Interviewer: The target is a periplasmic protein-like protein from Rhodoblastus: MLSRSLGLISLGALAAGALVATQAQAMTFRLESLGGACRGGCPMAIVAEGQITNSTPHDFLAFLRENGANRDLRTVVFLNSEGGYVVASMELGQIFRRIGAATVVARLAPSAGRGGRFLSAHCLSACVYAFMGGRKRVAPQGSSLGIHRMFANQVTDAGAFGDGAVVRRYDNGSMAAHLMAYSVRMGVSSDLIRTAEHISSSTLHMVTPSEMTRWRLASRVF

The starting binder is a nanobody: EVQLLESGGGEVQPGGSLRLSCAASGFDFENYRMSWYRQAPGKQREWVSTIYIYDFTFNAESVKGRFTISRDNAKNTLYLQMSSLRAEDTAVYYCAKMNPRATSAGWRPEDHDYWGQGTLVTVKP

This is the structural model for those sequences.
């Protein structure tokens, strides 16, 4: 493993966010009713909050299996995430696409007996790549989408001391090409990826309303 | 029960090509990451290539540009197309199913919970 990692960018370790490894809150999934006076089959929302880990796509598939009898009612995914692993985020986005989900950057406050109120949320870094998978994509006012370049934390070969230092490695263009192809398949301009790869991994570029339109990334309204 | 069965190994001349297959059963094949590994005599098992849920792929540097991982989800079959083969590619090749709980990207044997029996590839000197 270590010798193979010296010249390679780890796909699973490529993180598009500044999340620290001690952030213990992996993305979880739950159902919420949107409620209201809708005629039979009110939309059920899936609330997805937390860091996208390498297991997140499988966690979502397991969640869907546990709730699969009502698949038509789970067409909206509410995202609140600081990011995580890039490949896992693309996998998650593909699953959203396959089930025909809409993706919305918002939180739902739980309510007694009814669907929650919409609260602002963020979808940062690799979360944006999962969000792209929605067949309809919404970032309401007050919510944010943020991007920056990909990176991987790589443990270098240890010298005389028996362990490696952690260094940040950046994509040599191979992953960016895959992300650009992915974005086009999702109906998003590859200019988003090109722009993101020029944003320092220690900061974020918040996607503007004009960029959302220009890149076909999101609408501001449901 | 998860089962993985490799085939397609054999002897080949340097510069030649070979396609390995791995027939999979007992799990929802298209929704799992799959890898090829190889092991030369006296060496540790070495990662070769990984394919992800939406068929995104990565190759080890030593085989980049020469080997291509792919799969046919309708046939539950994983493939490794090998070209420009060299003597150092001689090894037993293993198909592996990645553990969905793995903490890395499939580049360590520990990321995998099921393995095939392997198929031998010999590149003549």
């Amino acid at each position: 493993m270590l010798s193979r990692s010296l010249g390679l960018i780890s796909l699973g370790a490529l993180a598009a966010g500044a999340l620290v490894a001690t952030q213990a809150q992996a993305m979880t999934f739950r159902l919420e009713s949107l409620g209201g006076a809708c005629r039979g089959g009110c939309p059920m929302a899936i609330v997805a909050e937390g860091q996208i880990t390498n297991s997140t796509p499988h966690d979502f598939l397991a969640f869907l299996r546990e709730n699969g009898a009502n698949r038509d009612l789970r067409t909206v995914v509410f995202l609140n995430s600081e990011g995580g692993y890039v490949v896992a985020s693309m996998e998650l986005g593909q699953i959203f696409r396959r089930i025909g989900a809409a993706t919305v950057v918002a939180r739902l406050a739980p309510s007694a007996g009814r669907g929650g109120r919409f609260l602002s949320a963020h979808c940062l870094s690799a979360c944006v790549y999962a969000f792209m998978g929605g067949r309809k994509r919404v970032a309401p006012q007050g919510s944010s989408l943020g991007i920056h370049r990909m990176f991987a934390n790589q443990v270098t070969d240890a010298g005389a001391f028996g362990d490696g230092a952690v260094v940040r490695r950046y994509d040599n263009g191979s992953m960016a090409a895959h992300l650009m192809a992915y974005s086009v398949r999702m109906g998003v301009s590859s200019d988003l990826i090109r722009t993101a790869e020029h944003i320092s991994s220690s900061t974020l570029h918040m996607v503007t309303p004009s960029e959302m339109t220009r890149w076909r990334l999101a609408s501001r309204v449901f | 029960e998860v089962q993985l069965l490799e085939s397609g190994g054999g002897e080949v001349q340097p510069g030649g090509s070979l396609r390995l297959s791995c027939a999979a059963s007992g799990f929802d094949f298209e929704n799992y990451r799959m890898s090829w590994y190889r092991q030369a005599p006296g060496k540790q098992r070495e990662w070769v290539s990984t394919i992800y849920i939406y068929d995104f792929t990565f190759n080890a540097e030593s085989v980049k540009g020469r080997f291509t991982i792919s799969r046919d989800n309708a046939k539950n079959t994983l493939y490794l197309q090998m070209s420009s083969l060299r003597a150092e590619d001689t090894a037993v090749y293993y198909c592996a199913k990645m553990n969905p709980r793995a903490t890395s990207a499939g580049w360590r044997p520990e990321d995998h919970d099921y393995w095939g029996q392997g198929t031998l590839v010999t590149v003549k000197p």

Where do they meet?

Designer: On a mostly helical target surface that includes Asn54 to Leu61, Val87 to Arg98, Met175 and His178. All three nanobody CDR loops take part, with residues numbered sequentially rather than by an antibody scheme. The structures and binding changes are all computed, not measured.

Interviewer: Is the nanobody's R33Y variant expected to keep, gain or lose binding?

Designer: It is predicted to lose a great deal. In CDR1, Arg33 forms a salt bridge with target Glu91 and a hydrogen bond to the backbone of target Asn54. Tyrosine lacks the positive charge, which may explain why no reliable pose emerges.

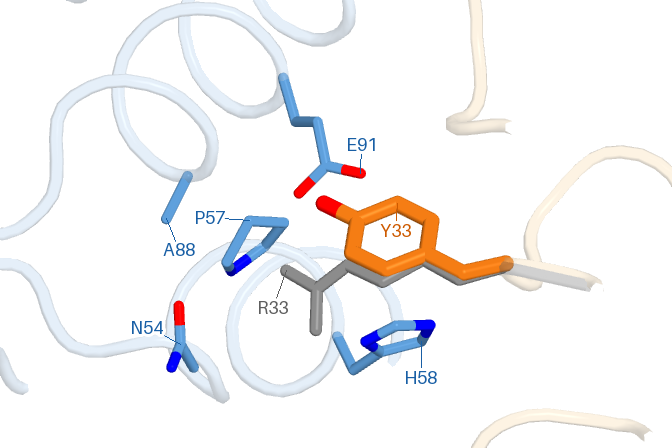
R33Y laid onto the parent pose, with the old side chain gray, the new one orange, and target residues including Asn54 and Glu91 blue. Throughout, dashed lines are the polar contacts of just the one model drawn; a bond that most other predictions lack is treated as absent in the text.

Interviewer: What's the predicted verdict on R33H?

Designer: Unfavorable: much weaker modelled binding, again without a trustworthy pose. Histidine is shorter than arginine and mostly neutral, so it probably cannot link the same two target residues.

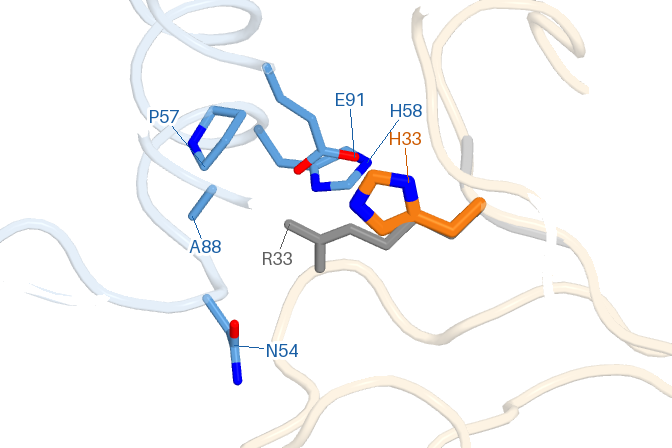
R33H laid onto the parent pose, near target Asn54, His58 and Glu91.

Interviewer: Does computed binding get worse or better with I53L?

Designer: Better, most likely, so this becomes the parent sequence. Both residues at this CDR2 position rest against target Glu91 and hydrogen-bond to it through their backbone. The pose shifts, but those unchanged contacts don't explain the gain.

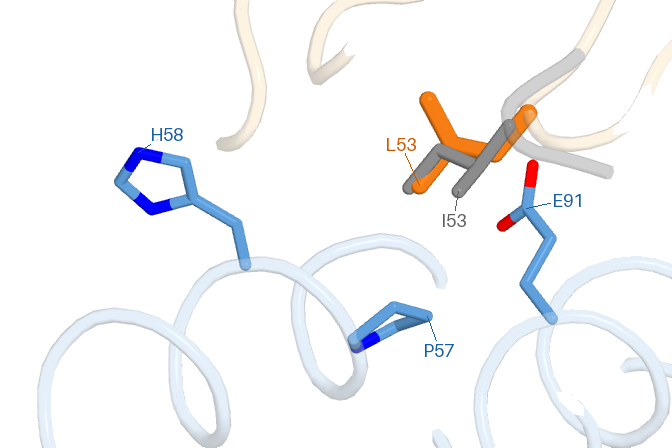
I53L beside target Pro57, His58 and Glu91.

Interviewer: Does Y54F sacrifice predicted binding strength?

Designer: No, predicted strength improves, and the mutation is kept. In CDR2, Phe54 lies against target Glu91, Gln94, Ile95 and Arg98, just as tyrosine does. The pose adjusts, and binder Tyr52 picks up contact with target Glu91. The ring seems sufficient here, and dropping the hydroxyl may spare the cost of partly burying a polar group.

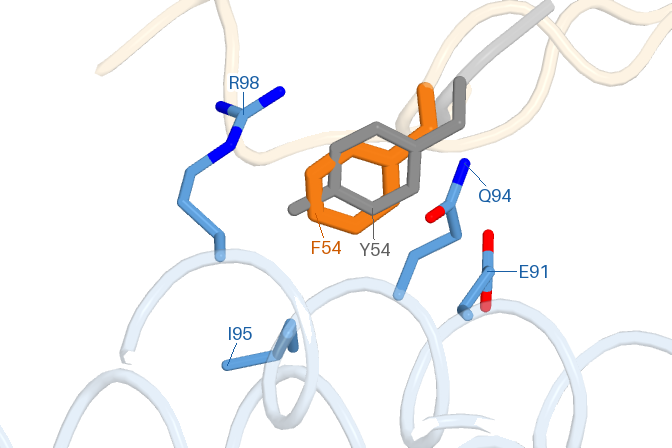
Y54F among target Glu91, Gln94, Ile95 and Arg98.

Interviewer: Should Y52S with L53V be expected to keep, gain or lose binding?

Designer: The prediction is a large loss. In the parent sequence, Tyr52 presses on target Val87 and Glu91, and Leu53 also touches that glutamate. The variant cannot be placed with confidence. Smaller side chains may leave gaps, though neither mutation can be blamed alone.

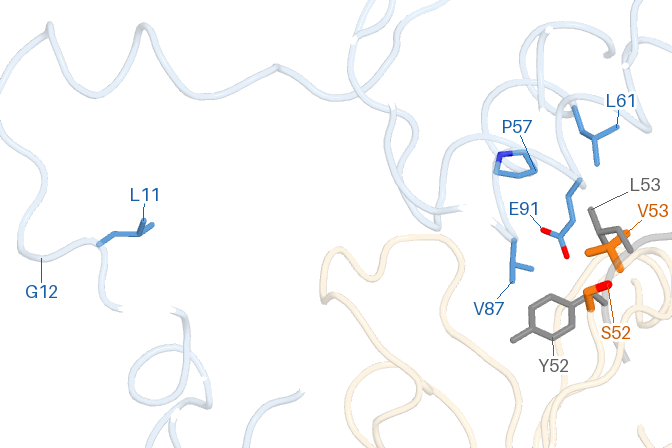
Y52S and L53V with target Pro57, Leu61, Val87 and Glu91.

Interviewer: What's the verdict on F54Q?

Designer: Unfavorable: far weaker predicted binding. Of the ring's target partners, glutamine retains only Gln94. The pose moves, and binder Asn31 loses its backbone hydrogen bond to target His58. A flexible polar side chain seems a poor substitute for a broad, nonpolar face.

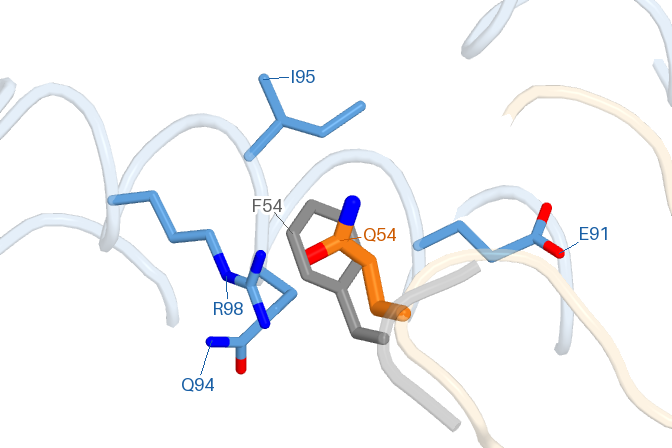
F54Q with target Glu91, Gln94, Ile95 and Arg98.

Interviewer: Is modelled binding worse or better with R101K?

Designer: Most likely neither, so the parent sequence stays. Either residue at this CDR3 position forms a salt bridge with target Asp59, suggesting that either positive group serves. As the pose shifts, target His58 gains a hydrogen bond from binder Tyr32 and loses the backbone one from binder Asn31.

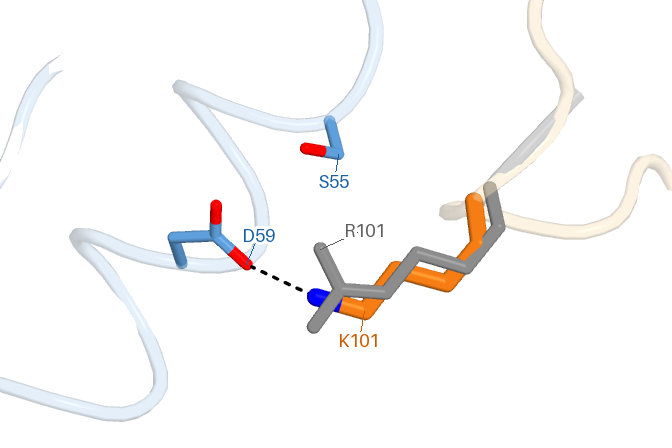
R101K near target Ser55 and Asp59.

Interviewer: Does L53D with P100E sacrifice computed strength?

Designer: Yes, predicted strength falls sharply, and no dependable pose remains. In the parent sequence, Leu53 contacts target Glu91, while Pro100 in CDR3 sits against target His58. Aspartate could repel that glutamate, and replacing proline could loosen the loop, but this pair cannot separate the effects.

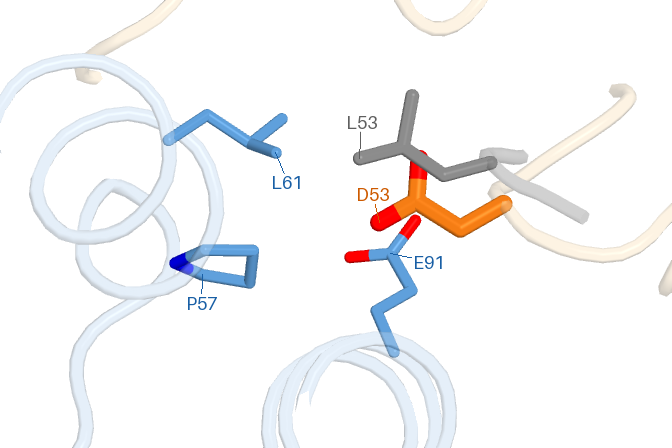
L53D laid onto the parent pose, near target Pro57, Leu61 and Glu91.

Interviewer: Is R33L expected to keep, gain or lose binding?

Designer: It is expected to lose heavily, with no convincing pose. Leucine's side chain can supply neither the salt bridge to target Glu91 nor the hydrogen bond to target Asn54. Together with tyrosine and histidine, it suggests that arginine's charge and reach matter.

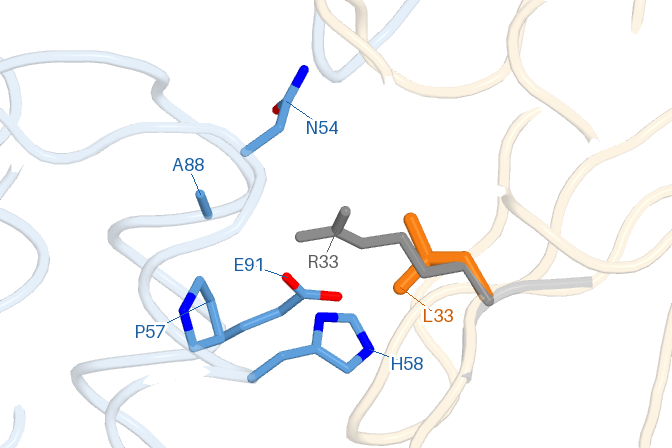
R33L laid onto the parent pose, near target Asn54, Pro57 and Glu91.

Interviewer: And the verdict on F54L?

Designer: Unfavorable: much weaker computed binding. Leucine touches target Gln94 but gives up Glu91, Ile95 and Arg98. The pose changes, and binder Thr57 loses its backbone hydrogen bond to target His178. Leucine and glutamine fare alike, so the ring's size and flatness probably count beyond simple hydrophobicity.

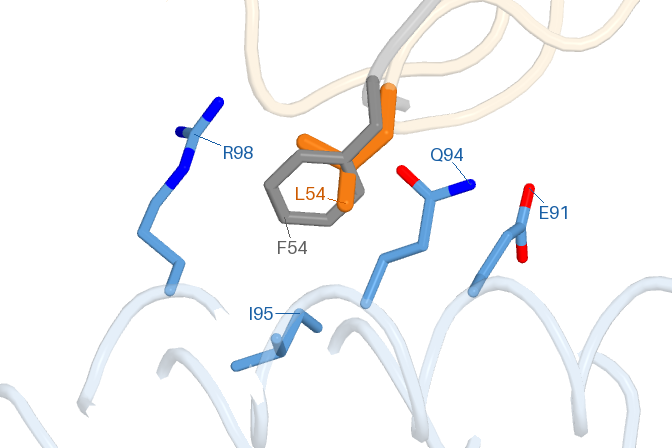
F54L beside target Glu91, Gln94, Ile95 and Arg98.

Interviewer: Does predicted binding get worse or better with F54Y plus T57Y?

Designer: Worse, most likely. Binder Tyr54 keeps target Gln94, Ile95 and Arg98, but both it and binder Tyr52 lose their packing against target Glu91. Tyr57, also in CDR2, preserves the backbone bond to target His178. This fits the earlier preference for Phe54, although T57Y may contribute.

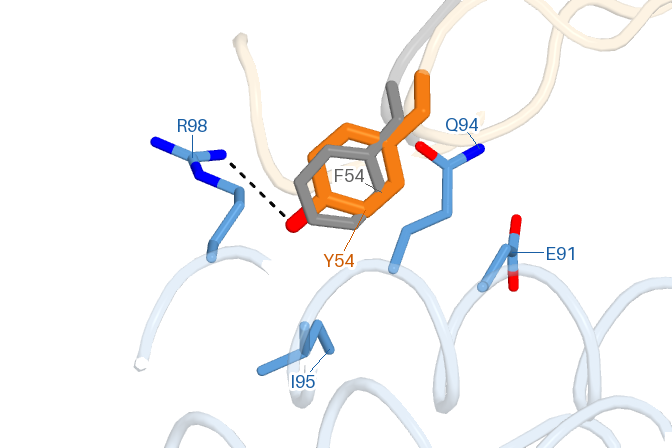
F54Y among target Glu91, Gln94, Ile95 and Arg98.

Interviewer: Is L53N predicted to sacrifice strength?

Designer: Yes, the predicted loss is large, and the pose becomes uncertain. Asparagine is close to leucine in size and could in principle keep the backbone bond to target Glu91. Its polarity is the likelier problem where leucine provides nonpolar packing.

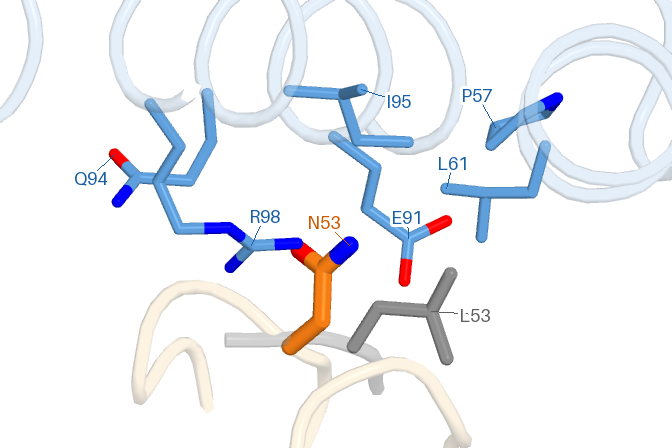
L53N laid onto the parent pose, near target Pro57, Leu61, Glu91 and Ile95.

Interviewer: Is Y32L with A105R expected to keep, gain or lose binding?

Designer: It is expected to keep it, and the parent sequence stands. In CDR1, Tyr32 leans on target His58, which leucine only grazes. In CDR3, Ala105 brushes target Leu11 and Asn54, while arginine brushes Asn54 and Met175. Binder Glu61 gains a hydrogen bond to target Asn172, so small gains and losses may cancel.

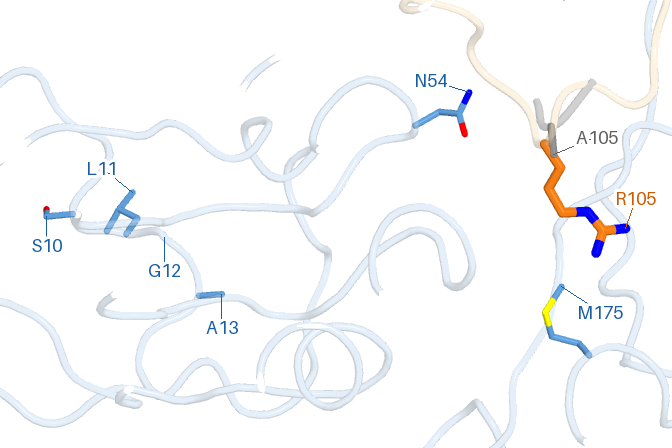
A105R near target Leu11, Asn54 and Met175.

Interviewer: What's the verdict on Y52F?

Designer: Indifferent: no real change in predicted binding, so binder Tyr52 stays. Despite a shifted pose, phenylalanine covers target Val87 and Glu91 as tyrosine does. The hydroxyl appears dispensable.

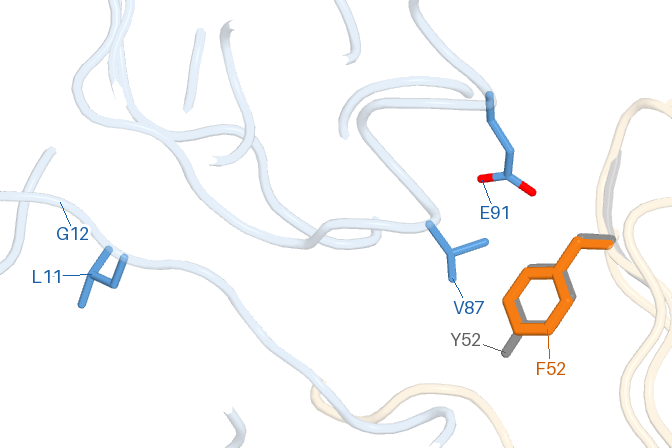
Y52F beside target Val87 and Glu91.

Interviewer: Does modelled binding get worse or better with F56I and W107M?

Designer: Better, most likely, and both are carried forward. In the parent sequence's CDR2, Phe56 contacts target Met90, Glu91 and Tyr182, whereas isoleucine settles against the nonpolar Val87 and Met90. The pose shifts, and binder Arg33 adds a hydrogen bond to target Asn54. Neither residue at CDR3 position 107 touches the target consistently, but an indirect effect is possible, so the credit belongs to the pair.

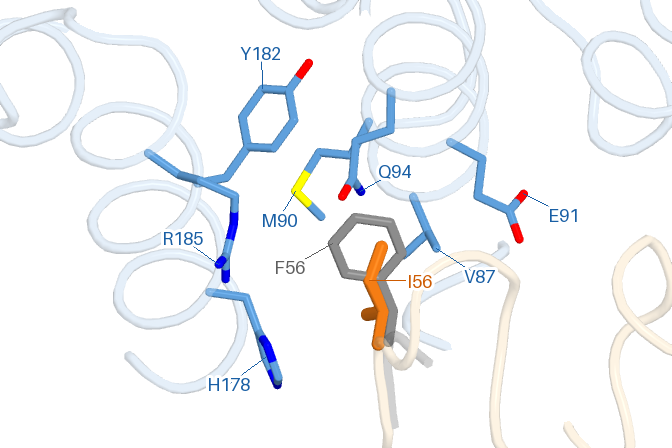
F56I with target Val87, Met90, Glu91 and Tyr182.

Interviewer: Which design comes out best overall?

Designer: The one carrying I53L, Y54F, F56I and W107M. It is predicted to bind far better than the start, with a confidently modelled interface: EVQLLESGGGEVQPGGSLRLSCAASGFDFENYRMSWYRQAPGKQREWVSTIYLFDITFNAESVKGRFTISRDNAKNTLYLQMSSLRAEDTAVYYCAKMNPRATSAGMRPEDHDYWGQGTLVTVKP

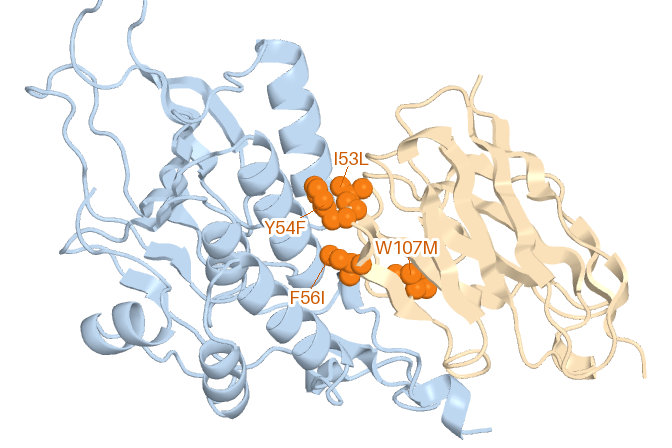
The whole final complex, with the target pale blue, the binder pale orange and the side chains that differ from the start as orange spheres.

Interviewer: What does this target want from a binder?

Designer: The predictions favor an interface built around target Glu91. On the binder, that means a long, positive Arg33 that also reaches target Asn54, an aromatic ring at 52, leucine at 53, and phenylalanine at 54 spanning target Glu91 to Arg98. Binder Ile56 and Phe58 add nonpolar contact around target Val87, while the backbone at binder position 57 bonds to target His178. Binder position 101 accepts arginine or lysine opposite target Asp59.

The predictions argue against uncharged replacements for binder Arg33, polar residues at 53, losing the ring at 54, and shrinking 52 and 53 together.